# Editing a nanobody against a bacterial bAvd-like domain

Our target was a bacterial bAvd-like domain-containing protein: MFYENMPLYLLLIEILKIEYTYIHNVQKEYKYSLGDEVICLTWNIIDLFIEAQTTNANTGEKKKIVTTIAQKLECLKLRIRFLTELKQLSLHQTTHINELVVGIGKMIGSWQKNV

The starting nanobody, numbered sequentially, was: QVQLVESGGGLVQAGGSLRLSCAVSGRISSDSTFGWFRQAPGKEREFVATIFWDIPLSLYADSVKGRFTISRDTAKNMVFLQMNSLKIEDTALYYCAVLEDLAKNMELRPDEYDYWGQGTQVTVSS

A model of the two together, with the target as the first chain:
């Protein structure tokens, strides 16, 4: 797949792997709700990214997809922050995920501005 | 405008280490990403590693993952490539490049990068 070498895709896959690793140790009270939502939002963003690669830029539909990706990223950021506030992520884990989120956000923000 | 000058190449035995430097001049946007690319004789230029300028986030080609480390010093306007456990197939001309437009969503392709250095040769002998 041609998109598998794109930096945004690589970052999305990396954050997904990190999420599975870190959410494994979240307390049951939060794991199957907030934890599952984090993973699901990331998969949704990946699916939308893939859809955008086959969508014609001239119809406005690609812009709509990218806007949805940006909105879902904000939802993901909120849930990661809340896991940190509930002490379900360590400082190291939080710093690691946030570096990926910032990189992903920069790419999506630039994409949204130019699509 | 950004100008890039690579240095630190040379001849090294397999299993050895080498550190490449890229001196960056001009105004650097916080949204810039820097990359190392390489071109072996008779081959197309290929992606090695990339790093964001304002956050310590980097990506690597599978062939160098675990052996190479990209880094930057924003105070000195420098980008580095630490190359460990060098192999004969790492022999190539190494280029530093900058991408100022993240929206390109590049397949890590050289043709999407905005400015390039002249390259520094790395030769790995058996």
């Amino acid at each position: 797949m041609f998109y598998e070498n794109m930096p945004l895709y690589l970052l999305l896959i990396e954050i997904l792997k990190i999420e599975y690793t870190y959410i494994h140790n979240v307390q049951k009270e939060y794991k199957y709700s907030l934890g599952d939502e984090v993973i699901c939002l990331t998969w949704n963003i990946i699916d939308l990214f893939i859809e955008a690669q086959t969508t014609n830029a001239n119809t406005g539909e690609k812009k709509k997809i990218v806007t949805t990706i940006a909105q879902k990223l904000e939802c993901l950021k909120l849930r990661i922050r809340f896991l940190t506030e509930l002490k379900q992520l360590s400082l190291h884990q939080t710093t690691h995920i946030n570096e990926l989120v910032v990189g992903i956000g920069k790419m999506i923000g630039s994409w949204q501005k130019n699509v | 405008q950004v100008q890039l000058v690579e240095s630190g190449g040379g001849l090294v035995q397999a299993g050895g280490s080498l550190r490449l430097s890229c001196a960056v001049s001009g105004r650097i946007s916080s949204d810039s990403t820097f990359g190392w690319f390489r071109q072996a004789p008779g081959k197309e230029r290929e992606f090695v590693a990339t790093i964001f300028w304002d956050i310590p986030l980097s990506l690597y080609a599978d062939s160098v993952k675990g052996r190479f480390t990209i880094s930057r010093d924003t105070a000195k306007n420098m980008v580095f490539l630490q190359m460990n456990s060098l192999k004969i197939e790492d022999t190539a001309l190494y280029y530093c490049a900058v991408l100022e437009d993240l929206a390109k969503n590049m397949e890590l392709r050289p043709d999407e990068y905005d400015y390039w250095g002249q390259g520094t040769q790395v030769t790995v002998s058996s």

All structures and outcomes here were computed, and none was tested experimentally.

## 1. D31P, L57Y and E107K

We began in all three binding loops. Asp31 in CDR1 formed a salt bridge with target Lys106, Leu57 in CDR2 lay against target Leu11 and Leu100, and Glu107 in CDR3 grazed the target's N-terminal region.

Against the starting design, these edits were predicted to leave a far poorer binder. No reliable complex emerged, though proline could not have kept the salt bridge.

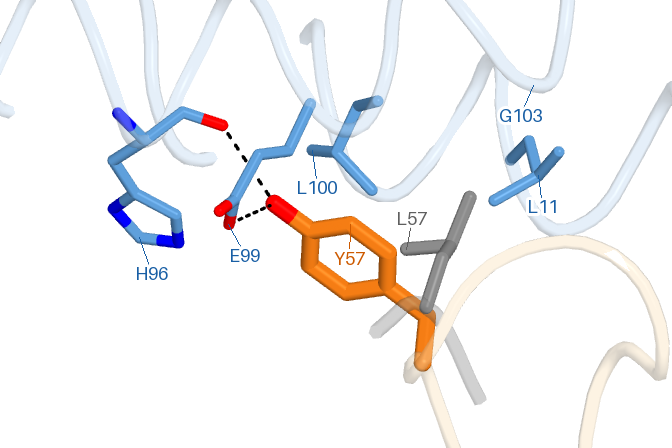
L57Y near target Leu11 and Leu100, with the old side chain gray, the new one orange and target residues blue. Only one of the repeated predictions is pictured each time, with dashes for its possible hydrogen bonds; some don't hold up in repeat predictions, and the text doesn't count them.

## 2. P56M and L57S

Pro56 rested on target Glu99, beside Leu57 and its two leucine partners.

This mutant was expected to bind far less avidly than the start, still our working design. Its placement was uncertain. Perhaps serine offered too little hydrophobic surface, or losing proline loosened CDR2.

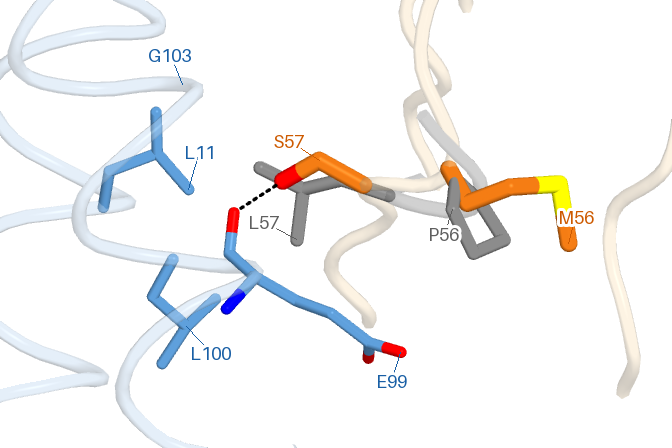
L57S and P56M near target Leu11, Glu99 and Leu100.

## 3. L102V and L108Y

In CDR3, Leu102 touched target Lys106 and Met107, while Leu108 covered target Asn5 and Pro7.

The prediction marked this pair as affinity-lowering. Val102 kept only Met107, and Tyr108 merely brushed target Met6. Binder Met106 reached target Trp111, apparently too little compensation.

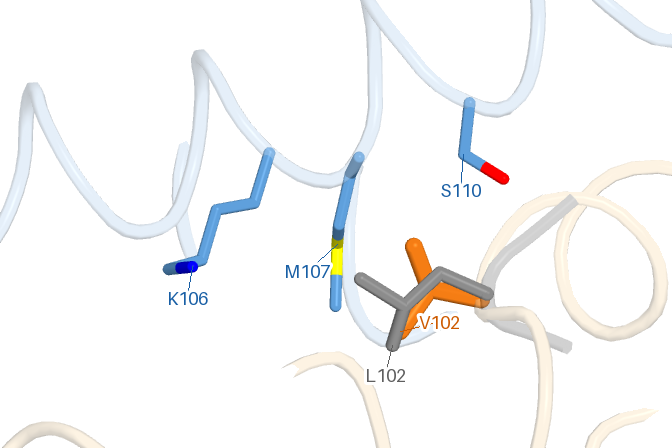
L102V beside target Lys106, Met107 and Ser110.

## 4. I55L, L57F and A103P

Ile55 touched target Val102, and Leu57 spanned the two target leucines. Ala103 contacted target Ser110 and Asn114, hydrogen-bonding to the serine through its backbone.

In the model, these edits seemed to disfavor complex formation. Leu55 shifted to Gly103, Phe57 kept only Leu11, and Pro103 lost the hydrogen bond. Binder Phe52 also traded three contacts for target Pro7, suggesting a displaced interface.

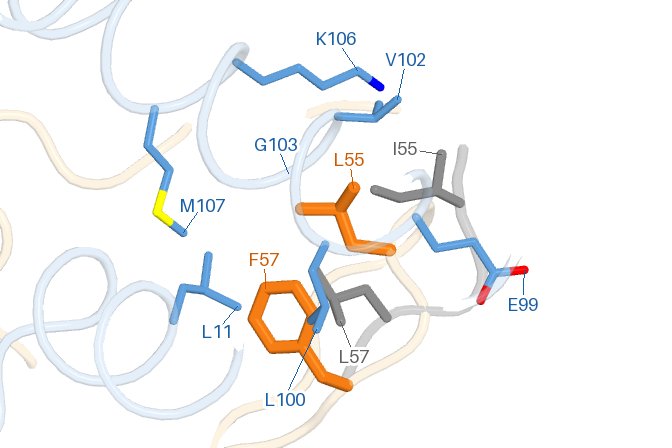
L57F and I55L near target Leu11, Leu100, Val102 and Gly103.

## 5. F52G, A103Y and N105D

Phe52 in CDR2 lay across target Leu11, Gly103, Lys106 and Met107. Ala103 held target Ser110, and Asn105 skimmed target Pro7.

The predicted result was a far poorer binder, without a dependable binding mode. Removing such a well-connected ring was a plausible cause, though not an isolated one.

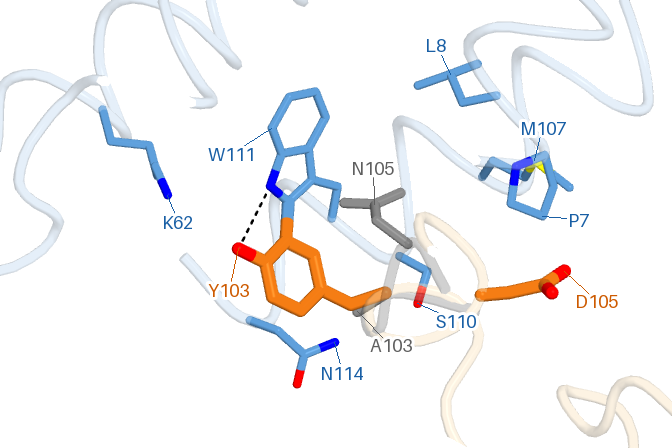
A103Y and N105D near target Pro7, Ser110 and Asn114.

## 6. I55V, L57V and A103S

We returned to Ile55 on target Val102, Leu57 on the target leucines, and Ala103 on target Ser110.

This mutant was expected to bind more avidly, and it became the working design. Val55 kept Val102, Val57 held both leucines and added Glu99, and Ser103 preserved the backbone hydrogen bond. Compact side chains may have let the loops settle more comfortably.

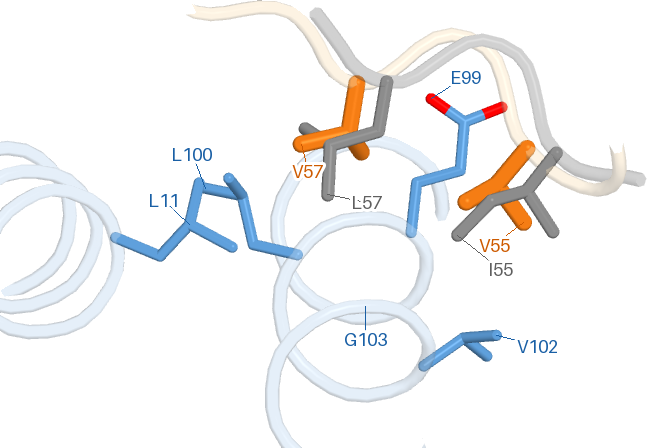
L57V and I55V against target Leu11, Glu99, Leu100 and Val102.

## 7. L59Y, M106I and E107L

Leu59 in CDR2 covered target Pro7, Leu10 and Leu11. Binder Met106 touched target Pro7 and Met107, while Glu107 grazed the N-terminal region.

The prediction classed this mutant as strongly affinity-lowering. With no trustworthy complex, we had no contacts to explain why.

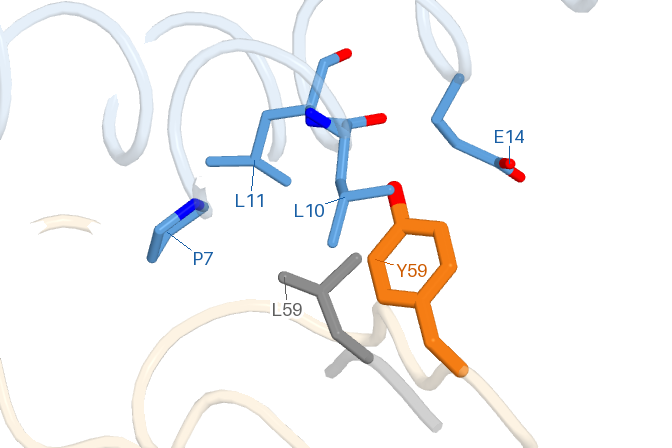
L59Y near target Pro7, Leu10 and Leu11.

## 8. L59W, K104Y and E107L

Leu59 and Glu107 started from those same contacts, and Lys104 in CDR3 had no consistent partner.

Relative to the working design, these edits seemed to favor the modelled complex, and we kept all three. Trp59 retained leucine's partners, added Met107 and hydrogen-bonded to Pro7's backbone. Tyr104 lay against Met107, Ser110 and Trp111, hydrogen-bonding to the last two, and Leu107 settled on Pro7.

These broad rings, each able to hydrogen-bond, probably outweighed the losses, which included Ser103's bond to target Ser110.

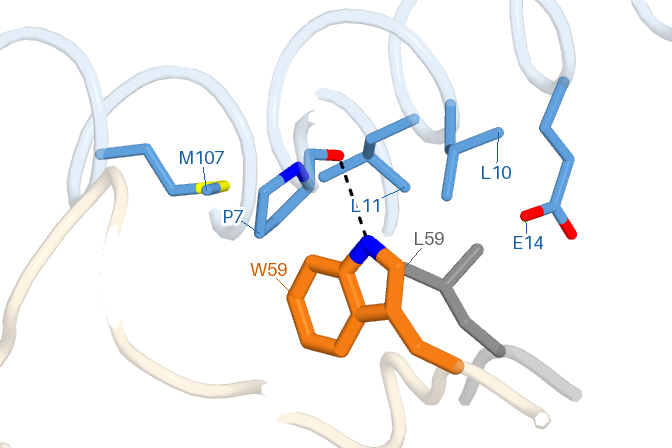
L59W against target Pro7, Leu10, Leu11 and Met107.

## 9. V55H, Y104L and N105Y

Val55 now touched target Glu99 and Val102, Tyr104 held its new site, and Asn105 skimmed target Met6 and Pro7.

Against the working design, this was predicted to be a far poorer binder. His55 hydrogen-bonded to Glu99's backbone and Tyr105 to Trp111, while Leu104 made only nonpolar contacts. New bonds elsewhere apparently could not replace Tyr104's.

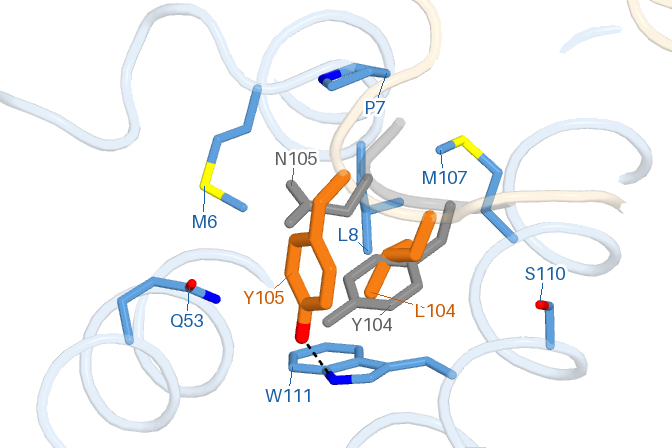
Y104L and N105Y near target Met6, Leu8, Met107 and Trp111.

## 10. F52L, W59L and Y104R

Three aromatics changed together: Phe52 on target Gly103 and Met107, Trp59 around target Pro7, and Tyr104 beside target Trp111.

The mutant was expected to bind far less avidly. Leu52 kept both partners, but Leu59 lost Met107 and the hydrogen bond, and Arg104 found no stable contact. Those losses likely outweighed Ser103's renewed bonding to the target.

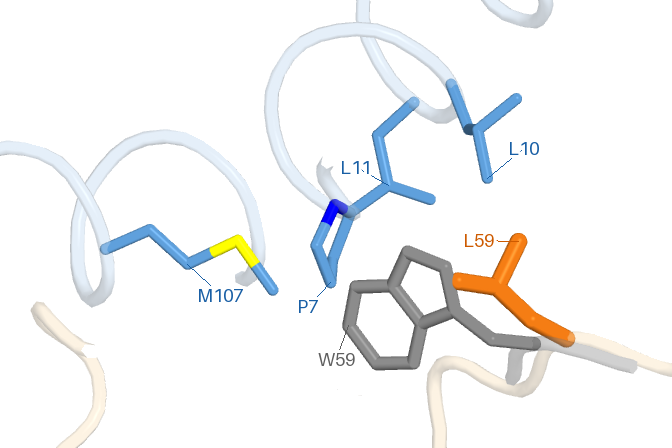
W59L beside target Pro7, Leu10, Leu11 and Met107.

## 11. P56H, S103Y and Y104V

Pro56 rested on target Glu99, Ser103 only brushed target Ser110, and Tyr104 bonded to target Ser110 and Trp111.

This combination was computed to be affinity-lowering. His56 and Tyr103 hardly engaged the target. Val104 touched Leu8, Met107 and Trp111 without hydrogen bonds, again suggesting that hydrophobic contact alone fell short there.

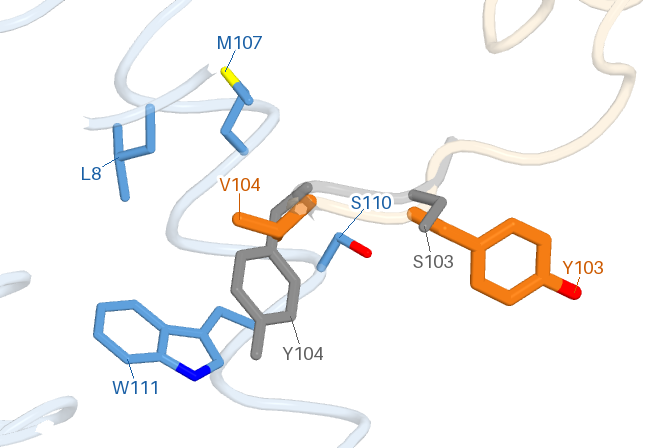
Y104V and S103Y near target Leu8, Met107, Ser110 and Trp111.

## 12. S30Y, D31N and L107P

In CDR1, Ser30 and Asp31 both held target Lys106, through a backbone hydrogen bond and a salt bridge respectively. Leu107 lay on target Pro7.

These edits seemed to strongly disfavor complex formation, and the prediction gave no credible placement. Neutralizing Asp31 may have hurt, as may constraining CDR3 with proline.

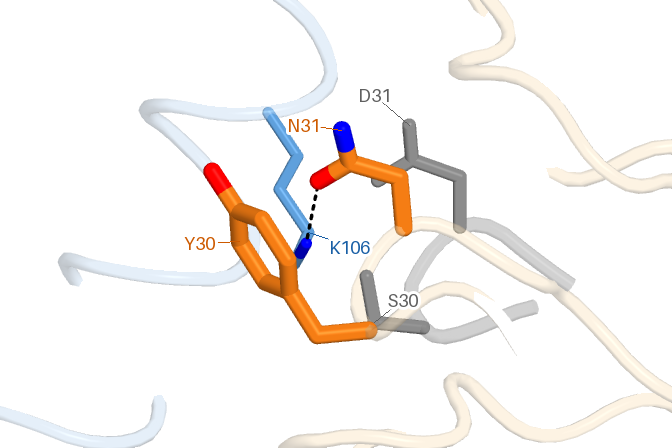
D31N and S30Y beside target Lys106.

## 13. L102V and L108F

Leu102 now touched target Lys106 and Ser110, with a backbone hydrogen bond to the latter. Leu108 touched target Pro7.

This pair was predicted to leave a better binder, and we carried it forward. Val102 kept only Lys106, but Phe108 covered Pro7 and Leu10. Binder Asp101 hydrogen-bonded to Ser110, while Tyr104 left that serine for Met6 and a backbone bond with Leu8.

L102V had also appeared in mutant 3. Phenylalanine perhaps suited this nonpolar patch better than tyrosine, although the surrounding design had changed too.

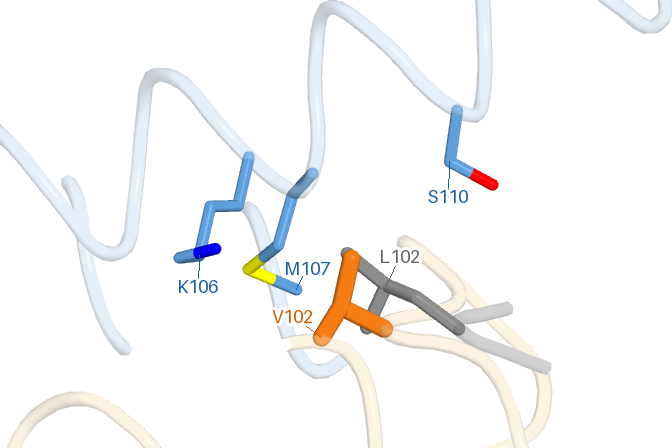
L102V near target Lys106, Met107 and Ser110.

## 14. D31L, S103G and Y104F

Asp31 paired with target Lys106, and Ser103 grazed target Met107 and Ser110. Tyr104 touched target Met6, Leu8, Met107 and Trp111, with two hydrogen bonds.

This mutant was expected to bind far less avidly than the working design. Leu31 touched Lys106 without a salt bridge, and Gly103 remained peripheral. Phe104 kept only Met6 and Trp111, losing both bonds, and Trp59 lost its bond too. The missing charge and hydroxyl probably both contributed.

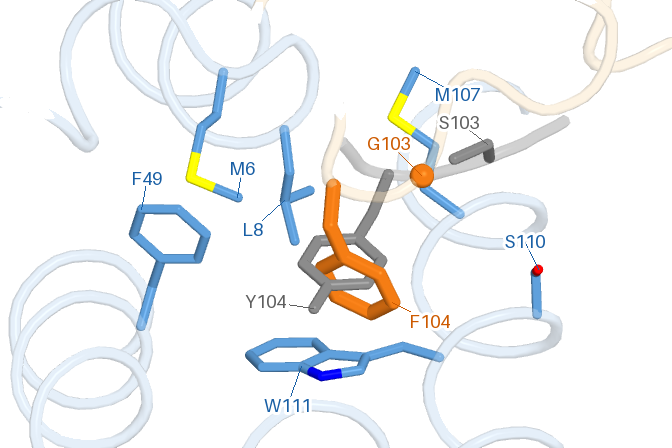
Y104F and S103G near target Met6, Leu8, Met107 and Trp111.

## 15. D54S and F108G

Asp54 in CDR2 formed another salt bridge with target Lys106, and Phe108 covered target Pro7 and Leu10.

The prediction marked these edits as strongly affinity-lowering. Ser54 scarcely reached the lysine, Gly108 had no lasting contact, and Asp101 lost its hydrogen bond. Removing both a charge pair and hydrophobic cover plausibly explained the decline.

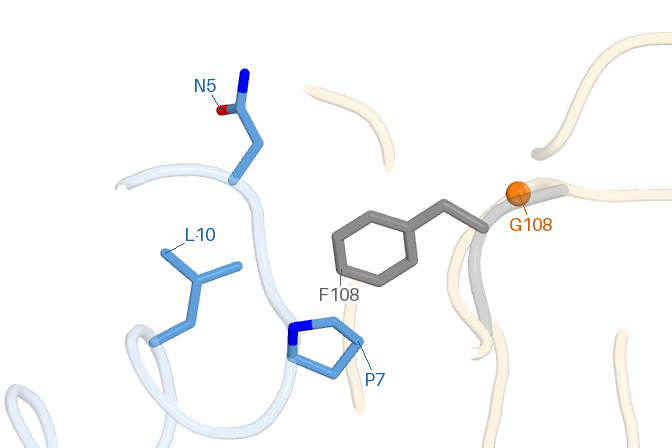
F108G near target Asn5, Pro7 and Leu10.

## What this target wants

The best design was mutant 13, carrying I55V, L57V, L59W, L102V, A103S, K104Y, E107L and L108F. It was predicted to bind far better than the start, with a confidently modelled interface.

Its sequence was: QVQLVESGGGLVQAGGSLRLSCAVSGRISSDSTFGWFRQAPGKEREFVATIFWDVPVSWYADSVKGRFTISRDTAKNMVFLQMNSLKIEDTALYYCAVLEDVSYNMLFRPDEYDYWGQGTQVTVSS

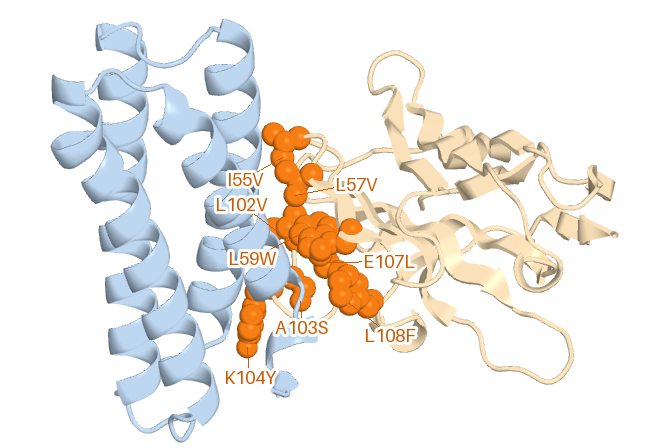
The final complex, with the target pale blue, the binder pale orange and the changed side chains as orange spheres.

Because edits always came in groups, our lessons for individual positions remained inferences. The predictions favored acidic Asp31 and Asp54 around target Lys106, and compact Val55, Pro56 and Val57 against target Val102, Glu99, Leu100 and Leu11.

They also favored broad hydrophobic cover, with Phe52 over target Gly103 and Met107, and Trp59, Leu107 and Phe108 around target Pro7. Tyrosine at binder position 104 combined that cover with hydrogen bonds to target Leu8 and Trp111.

They disfavored mutants that neutralized either aspartate, put an aromatic or serine at 57, replaced Tyr104, or stripped the ring at 52 or 108 down to glycine.